# Mutations in a minibinder against YbeY

The target is the endoribonuclease YbeY from Chloroflexus aurantiacus.

Target sequence: MIYTIEVQLDEGITADSELVERAAAAVLAAEQMPEGCEVGIRITTDDELHRLNRDFRGVDAPTDVLSFADDGHDSRFVVAPDQPRYLGDIAISYQRVLAQAAEYGHSPARELAYLTVHGVLHLLGYDHEQGPAEAARMRTREEEIMTILGLPRE

Starting binder sequence: PTRGERLAARLRRAAEAIIEMTVSHHLAHLTPAEQEEFRRRHRAYFELSIRNMLRRGLLKEEAMADIIEGMIKIAAKWFFAFLRKVARQRRQ

Co-folded model of the target and the binder:
């Protein structure tokens, strides 16, 4: 495999982990990332994402996806064993996948893939908070990749 | 104790709080042995980091809030790396 996508499902979750792998790899390929890039993806619960947001981001609010980019080293701290091109970790709430799929009229598979694509693009530096042009660029890229996955918006 | 040593002691207390928060809030589903491995590893990571900062003269009162913020950020990275390690071990 060109890329290493580590997908973990919390106990009791039966999500399509192969789809998550394909979605993440599609983002990396579309962005022409070098061979050996690695991403960790955890499919978990609303409660766990809320706790992660609170405990590690200082935001006591629910969320559907969190990205923890490896955005450089802080030389004050020991770094876990290096891997070339380790990009970071994403956590996704499967409860939100199911709820949002129902709300938007999408399949759960499409919503899971969308949140995966969204999270990996964030790891690569896409950031819609930098203004409308950046938000539009990110949305355009998301849809291009979803089309590649065979999951276009209707 | 010197000013640096008092500041290092504050960081060690913060490290313990972060480790225990992580174990109790995010690792309850792991075995006691896995939880203890997490504690042992991350105490060692923080201790080495704190001693390096002390040696480099980086421990100053005005830097403490920023260092603690950095400790929380690095703890998230270490937490995810640990989960991946456990998942790999369980697949073998």
């Amino acid at each position: 495999m060109i890329y290493t996508i580590e997908v973990q499902l919390d106990e009791g979750i039966t999500a399509d982990s192969e789809l998550v792998e394909r979605a993440a790899a599609a983002v990396l390929a579309a962005e022409q990332m070098p061979e050996g890039c690695e991403v960790g993806i955890r499919i978990t619960t609303d409660d766990e994402l809320h706790r992660l947001n609170r405990d590690f981001r200082g935001v006591d609010a629910p969320t559907d996806v969190l990205s923890f980019a490896d955005d450089g080293h802080d030389s004050r701290f020991v770094v876990a064993p290096d891997q070339p091109r380790y990009l970071g970790d994403i956590a996704i709430s499967y409860q939100r996948v199911l709820a949002q799929a129902a709300e938007y009229g999408h399949s759960p598979a499409r919503e899971l893939a969308y949140l995966t694509v969204h999270g990996v693009l964030h790891l690569l530096g896409y950031d819609h908070e930098q203004g409308p042009a950046e938000a539009a660029r990110m949305r355009t890229r998301e849809e291009e990749i979803m089309t590649i996955l065979g999951l276009p918006r209707e | 104790p010197t000013r640096g040593e008092r500041l290092a002691a504050r960081l060690r207390r913060a490290a313990e709080a972060i480790i225990e928060m992580t174990v109790s809030h995010h690792l309850a589903h792991l075995t006691p042995a896995e939880q203890e491995e997490f504690r042992r590893r991350h105490r060692a990571y923080f201790e080495l980091s704190i001693r390096n900062m002390l040696r480099r003269g980086l421990l100053k009162e005005e830097a403490m809030a920023d260092i603690i913020e950095g400790m929380i950020k690095i703890a998230a990275k270490w937490f995810f790396a640990f989960l991946r390690k456990v998942a790999r071990q369980r697949r073998q």

All structures and binding outcomes are computational predictions, and none has been measured.

1. G70L: predicted binding holds steady versus the starting design. In binder helix 3, G70 only grazes target D74, R76 and F77. Leucine packs against F77, and binder M53 and L58 gain packing on target F77 and R76, respectively. The added contact brings no clear benefit, so the starting sequence remains the working design.

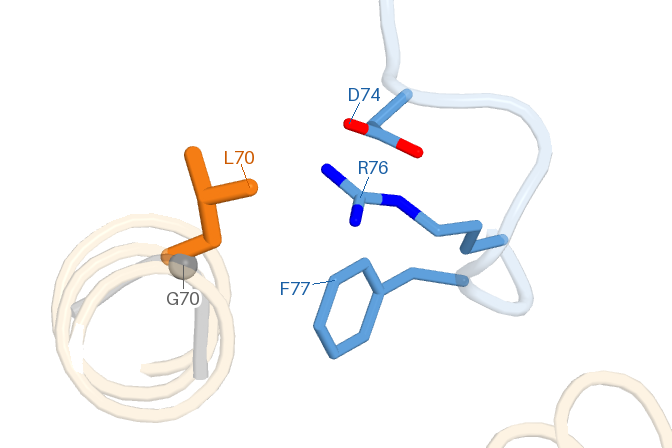
G70L beside target D74, R76 and F77, with the old side chain in gray, the new one in orange and target residues in blue. Here and below, any dashes link polar atoms that lie close in one sampled model; some don't hold up in repeat predictions, and the text doesn't count them.

2. Binding is evaluated for G70D, which is predicted to neither help nor hurt. The aspartate packs on target R76 and F77 and forms a salt bridge with R76, while binder D66 loses its own bridge to that arginine. It also lies near the like charge of target D74. Gains and losses may cancel, and glycine stays.

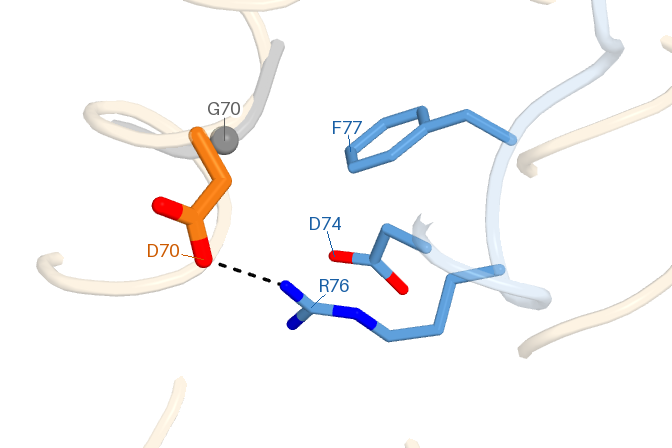
G70D with target D74, R76 and F77.

3. The binder is altered by I67Y, and its modelled grip on the target is about the same. In helix 3, I67 lightly brushes target R76 and F77, whereas tyrosine packs on R76. The larger ring appears tolerated but adds little, and is not adopted.

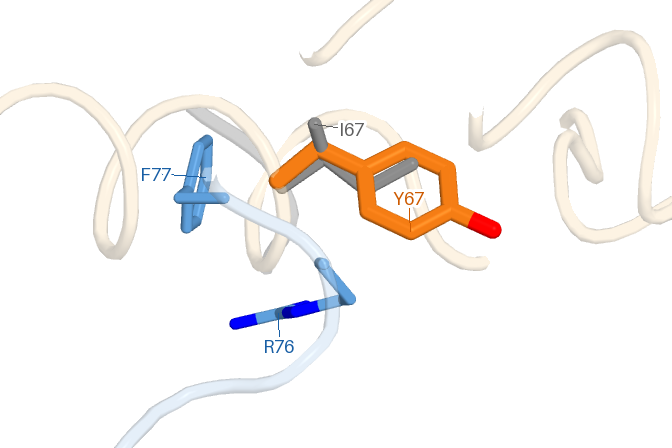
I67Y with target R76 and F77.

4. H26D: predicted binding deteriorates sharply. In binder helix 1, H26 hydrogen-bonds to target E48 and D55 and packs against E48, R51, L52 and F56. The mutant cannot be placed reliably on the target. Aspartate probably fails to replace the ring's packing and brings a negative charge close to acidic partners. Histidine is retained.

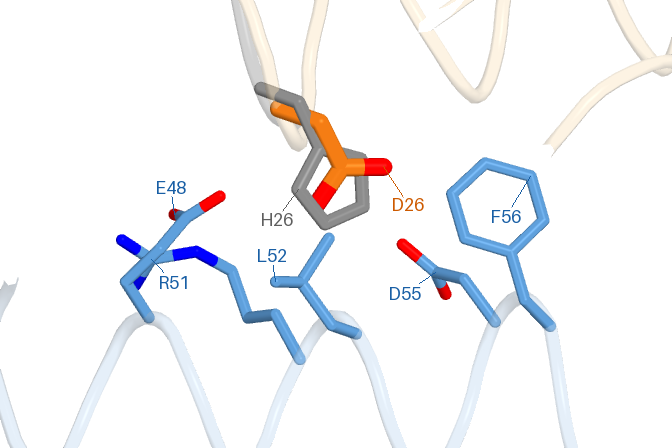
H26D with target E48, R51, L52, D55 and F56.

5. F79H is predicted to make little difference to binding. F79, in helix 3, packs on target L52, while the more polar histidine only skims target R42, L52 and F56. Binder F80 picks up packing on L52, which may compensate. The working design is unchanged.

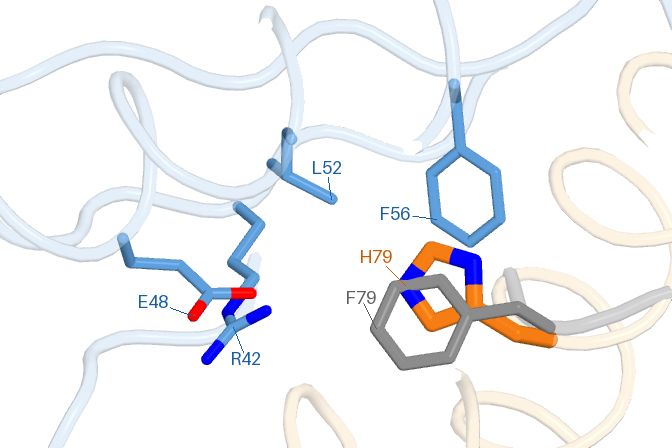
F79H with target R42, E48, L52 and F56.

6. The binder is altered by A76E/F79Y, and its predicted grip is greatly loosened. Before mutation, these helix 3 residues cover a hydrophobic patch, A76 against target F56 and F68, and F79 against target L52. The mutant has no dependable bound model and is discarded. A larger, charged residue against the aromatic rings is a plausible cause, particularly as position 79 tolerates histidine, but the tyrosine may also contribute.

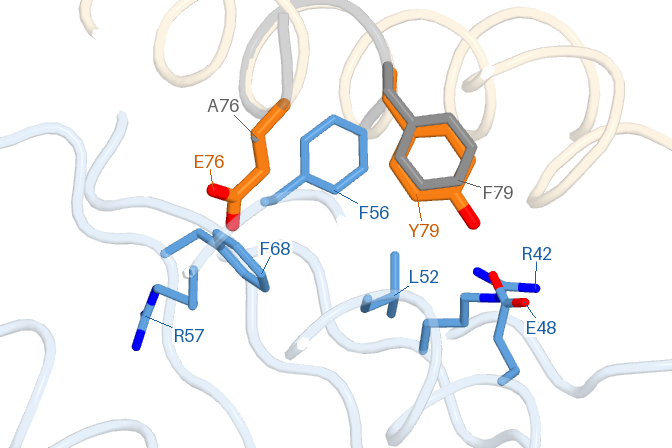
A76E/F79Y, laid onto the earlier design's pose, with target R42, E48, L52, F56, R57 and F68.

7. H26N/L58T: computed binding deteriorates relative to the working design. Asparagine keeps the hydrogen bond to target D55 and the packing on L52, but gives up histidine's contacts with E48, R51 and F56. Binder H25 also loses its hydrogen bond to target R54. In a binder loop, L58 grazes target R76, whereas threonine makes no lasting contact. The thinner network around position 26 is the likelier cause, though the mutations are not separated. Neither is kept.

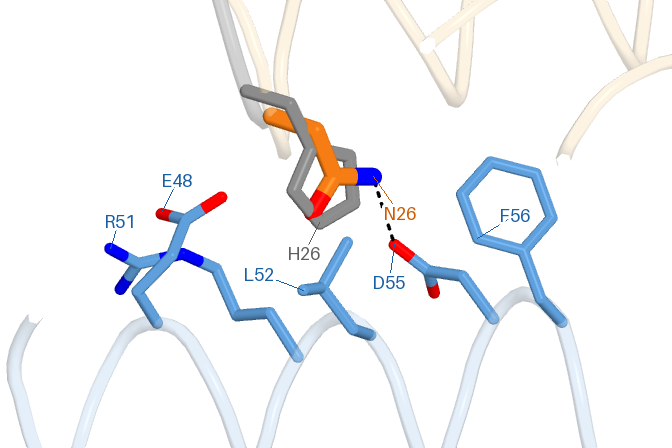
H26N with target E48, R51, L52, D55 and F56.

8. Binding is evaluated for D66Q, with no clear predicted gain or loss. The salt bridge from this helix 3 residue to target R76 becomes a hydrogen bond, suggesting that a neutral polar partner is sufficient here. D66 remains.

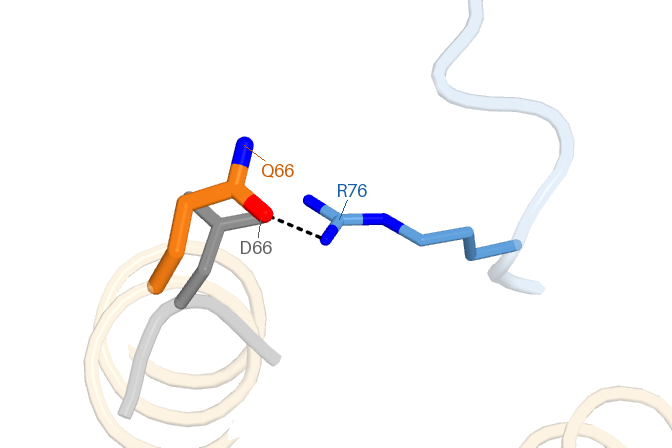
D66Q with target R76.

9. The binder is altered by T22V, which greatly tightens its predicted grip. In helix 1, T22 makes only glancing contact with target F56, while valine packs against the ring. Replacing a hydroxyl with a methyl group preserves the branched shape and probably gives F56 a better hydrophobic partner. This mutant becomes the working design.

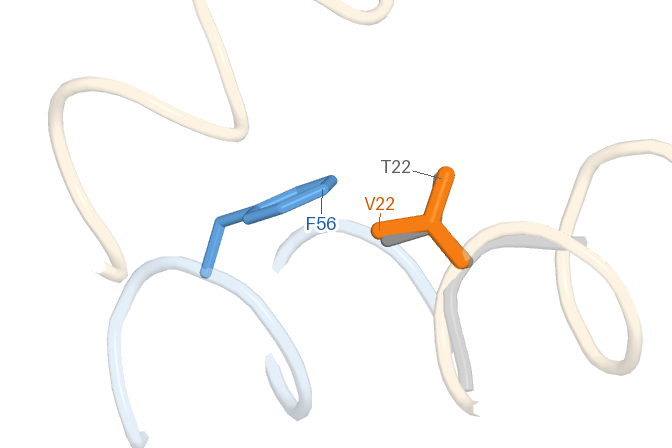
T22V with target F56.

10. R56E/D66L: predicted binding falls far below that of the working design. R56, in binder helix 2, hydrogen-bonds to the backbone of target S75, and binder D66 pairs with target R76. No convincing complex emerges for the mutant. Glutamate cannot donate arginine's hydrogen bond, and leucine offers R76 neither a charge nor the polar group that glutamine supplies. Either loss could matter, and the pair is dropped.

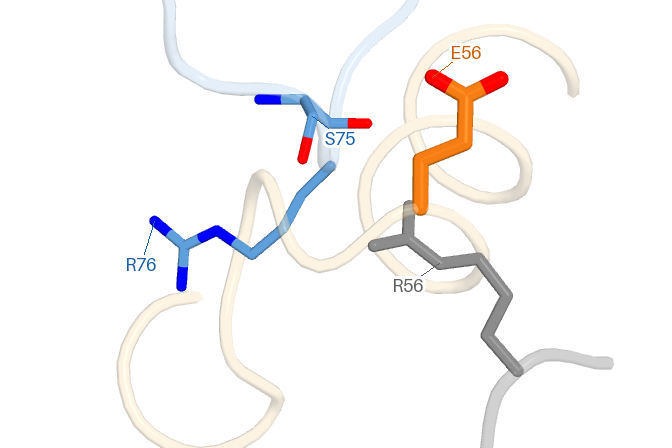
R56E, laid onto the earlier design's pose, with target S75 and R76.

11. Binding is evaluated for H26R/W78L, which is predicted to hurt it severely. H26 hydrogen-bonds to target E48 and D55 and packs on R51 and L52, while W78, in helix 3, lies only lightly against target V78 and A80. The mutant's placement is uncertain. Although arginine complements the acidic residues in charge, it may fit poorly where the compact ring sits. An effect of W78L cannot be excluded, and neither mutation is retained.

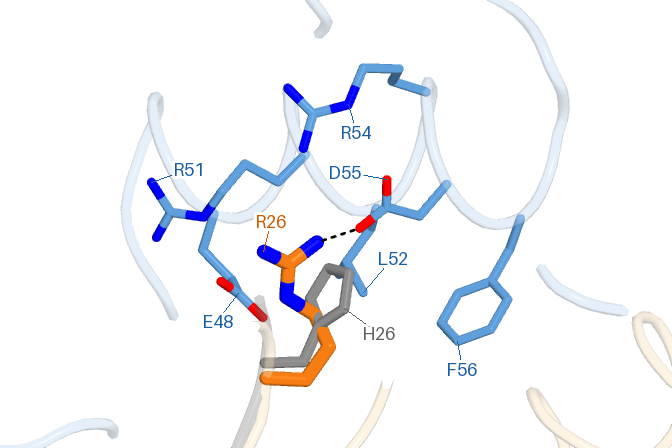
H26R with target E48, R51, L52, R54, D55 and F56.

12. The binder is altered by G70R, and its modelled grip tightens. Where glycine scarcely meets the target loop, arginine forms salt bridges with target D71 and D74 and packs on D74 and F77, despite the nearby positive charge of R76. Elsewhere, binder N52 gains a hydrogen bond to the target R76 backbone, and binder R84 loses contact with target Y86. Leucine and aspartate also reach F77 without benefit, so the advantage may lie in engaging the loop's acidic stretch. G70R joins the working design.

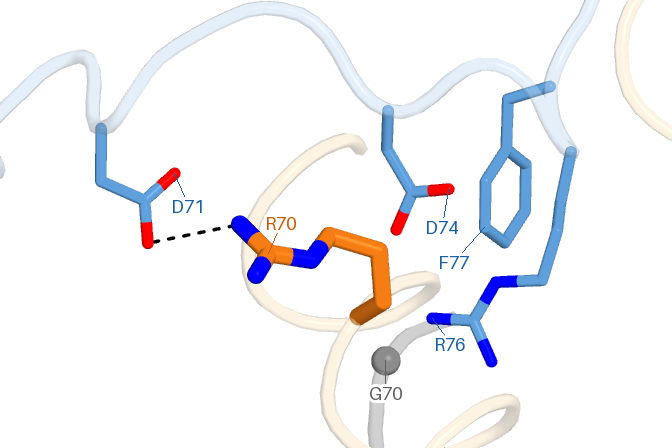
G70R with target D71, D74, R76 and F77.

13. F80R: predicted binding deteriorates drastically. F80, in helix 3, packs against target R42, F68, D89 and A91, a surface formed by strands. The arginine mutant yields no trustworthy pose. It probably loses the ring's broad packing and places a positive charge near R42, which the neighbouring D89 seems unable to offset. F80 stays.

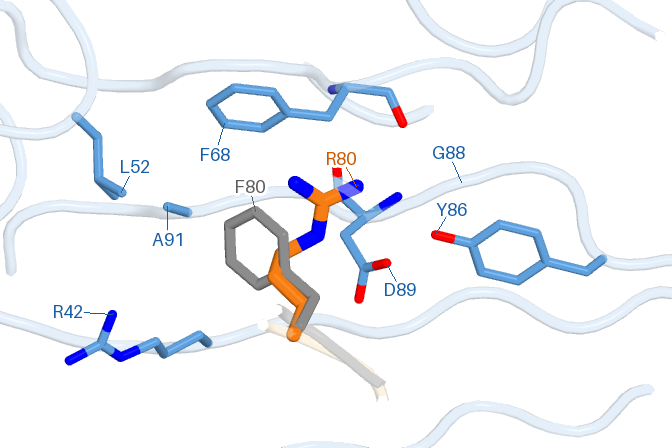
F80R, laid onto the earlier design's pose, with target R42, L52, F68, Y86, G88, D89 and A91.

14. I72L/F80V is predicted to do great harm to binding. In helix 3, I72 packs on target F56, while F80 covers the strand surface around target F68. Both replacements are hydrophobic, yet no reliable complex is obtained. Valine may be too small to fill the site of F80, although leucine's different branching could also disturb the fit at F56. Both are rejected.

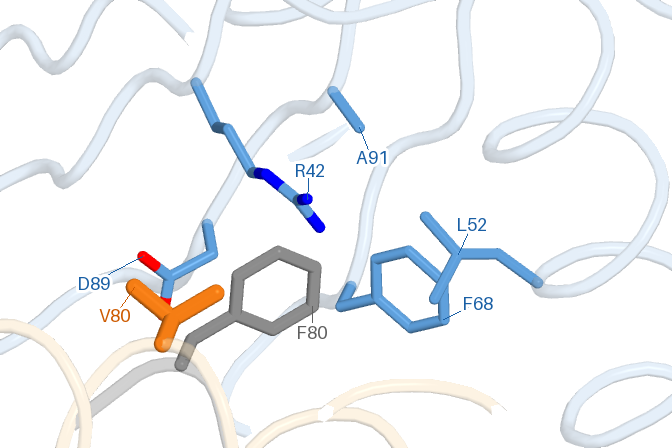
F80V, laid onto the earlier design's pose, with target R42, L52, F68, D89 and A91.

15. The binder is altered by R41L/Y45L, and its predicted grip is tightened. Both positions lie in helix 2. Residue 41 has no persistent target contact before or after. Y45 grazes target V78 and A80, and L45 only V78. Binder N52 gains a hydrogen bond to the target S75 backbone, but the contacts do not clearly explain the improvement or assign it to either mutation. Both enter the working design.

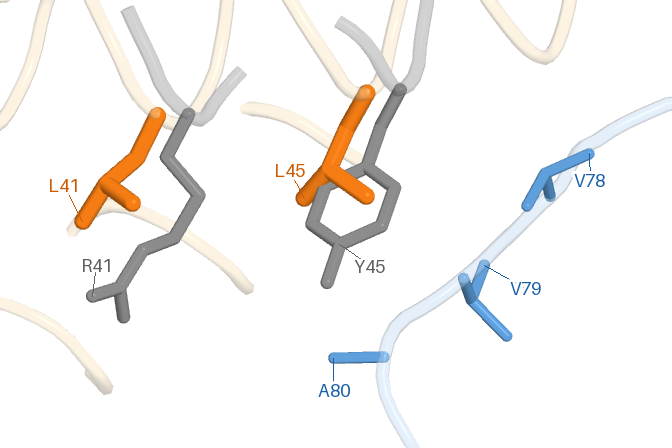
R41L/Y45L with target V78, V79 and A80.

16. M21W/A76I: computed binding deteriorates steeply. M21, in helix 1, packs on target D55 and F56, while tryptophan keeps only D55. Isoleucine at 76 retains alanine's contacts with target F56 and F68. However, binder V22 loses its packing on F56, and binder H25 loses its hydrogen bonds to target R51 and R54. Extra bulk at either position may push helix 1 out of place. The pair is not carried forward.

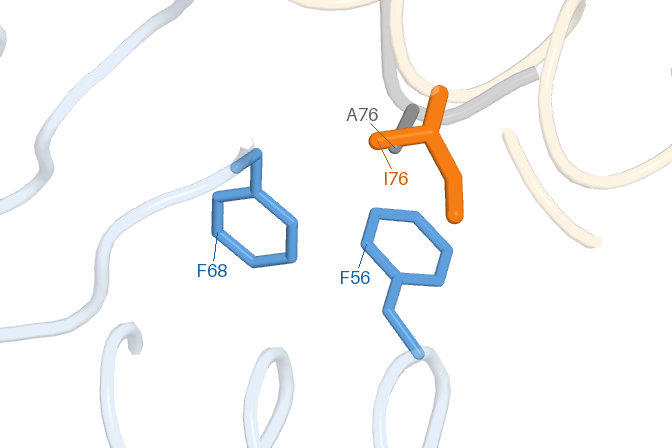
A76I with target F56 and F68.

17. Binding is evaluated for M21R/R70M, which is predicted to neither help nor hurt. R21 packs on target D55 but not F56, while binder F79 gains contact with that ring. M70 keeps the packing on target D74 and F77 without the salt bridges. A long side chain reaching D74 may therefore matter more than charge, although R21 could mask a loss. The working design stands.

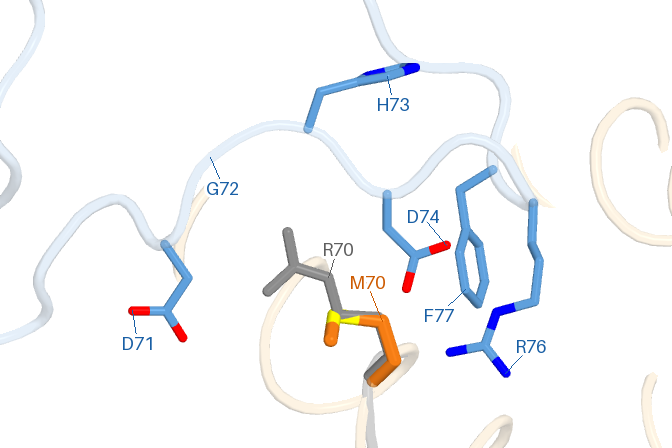
R70M with target D71, G72, H73, D74, R76 and F77.

The best design overall carries T22V/R41L/Y45L/G70R. It has a confidently modelled interface and is predicted to bind far better than the starting design.

Final binder sequence: PTRGERLAARLRRAAEAIIEMVVSHHLAHLTPAEQEEFRRLHRALFELSIRNMLRRGLLKEEAMADIIERMIKIAAKWFFAFLRKVARQRRQ

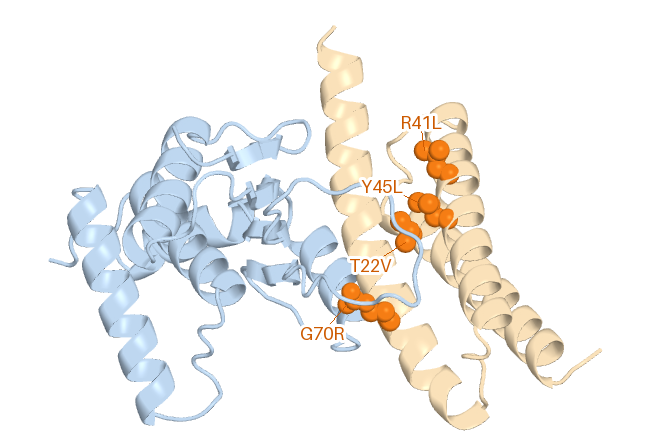
The final complex, with the target in pale blue, the binder in pale orange and side chains that differ from the start as orange spheres.

The predictions favor close hydrophobic packing around target F56 and F68. Binder V22 gives the clearest single gain, alongside M21, I72 and a small A76, and the strand surface appears to need a large aromatic residue at binder position 80. At target E48 and D55, they favor binder H26, which combines hydrogen bonding with ring packing, supported by H25.

Along the target loop from D71 to V78, the predictions favor a long side chain at binder position 70, a polar partner for R76 at position 66 and retention of the backbone hydrogen bond from binder R56. The leucines at binder positions 41 and 45 are favored as a pair, for unclear reasons. The changes to avoid are replacing H26 or F80, adding bulk or charge at position 76, and removing the polar contacts of R56 and D66 together, although several of these cautions rest on paired mutations.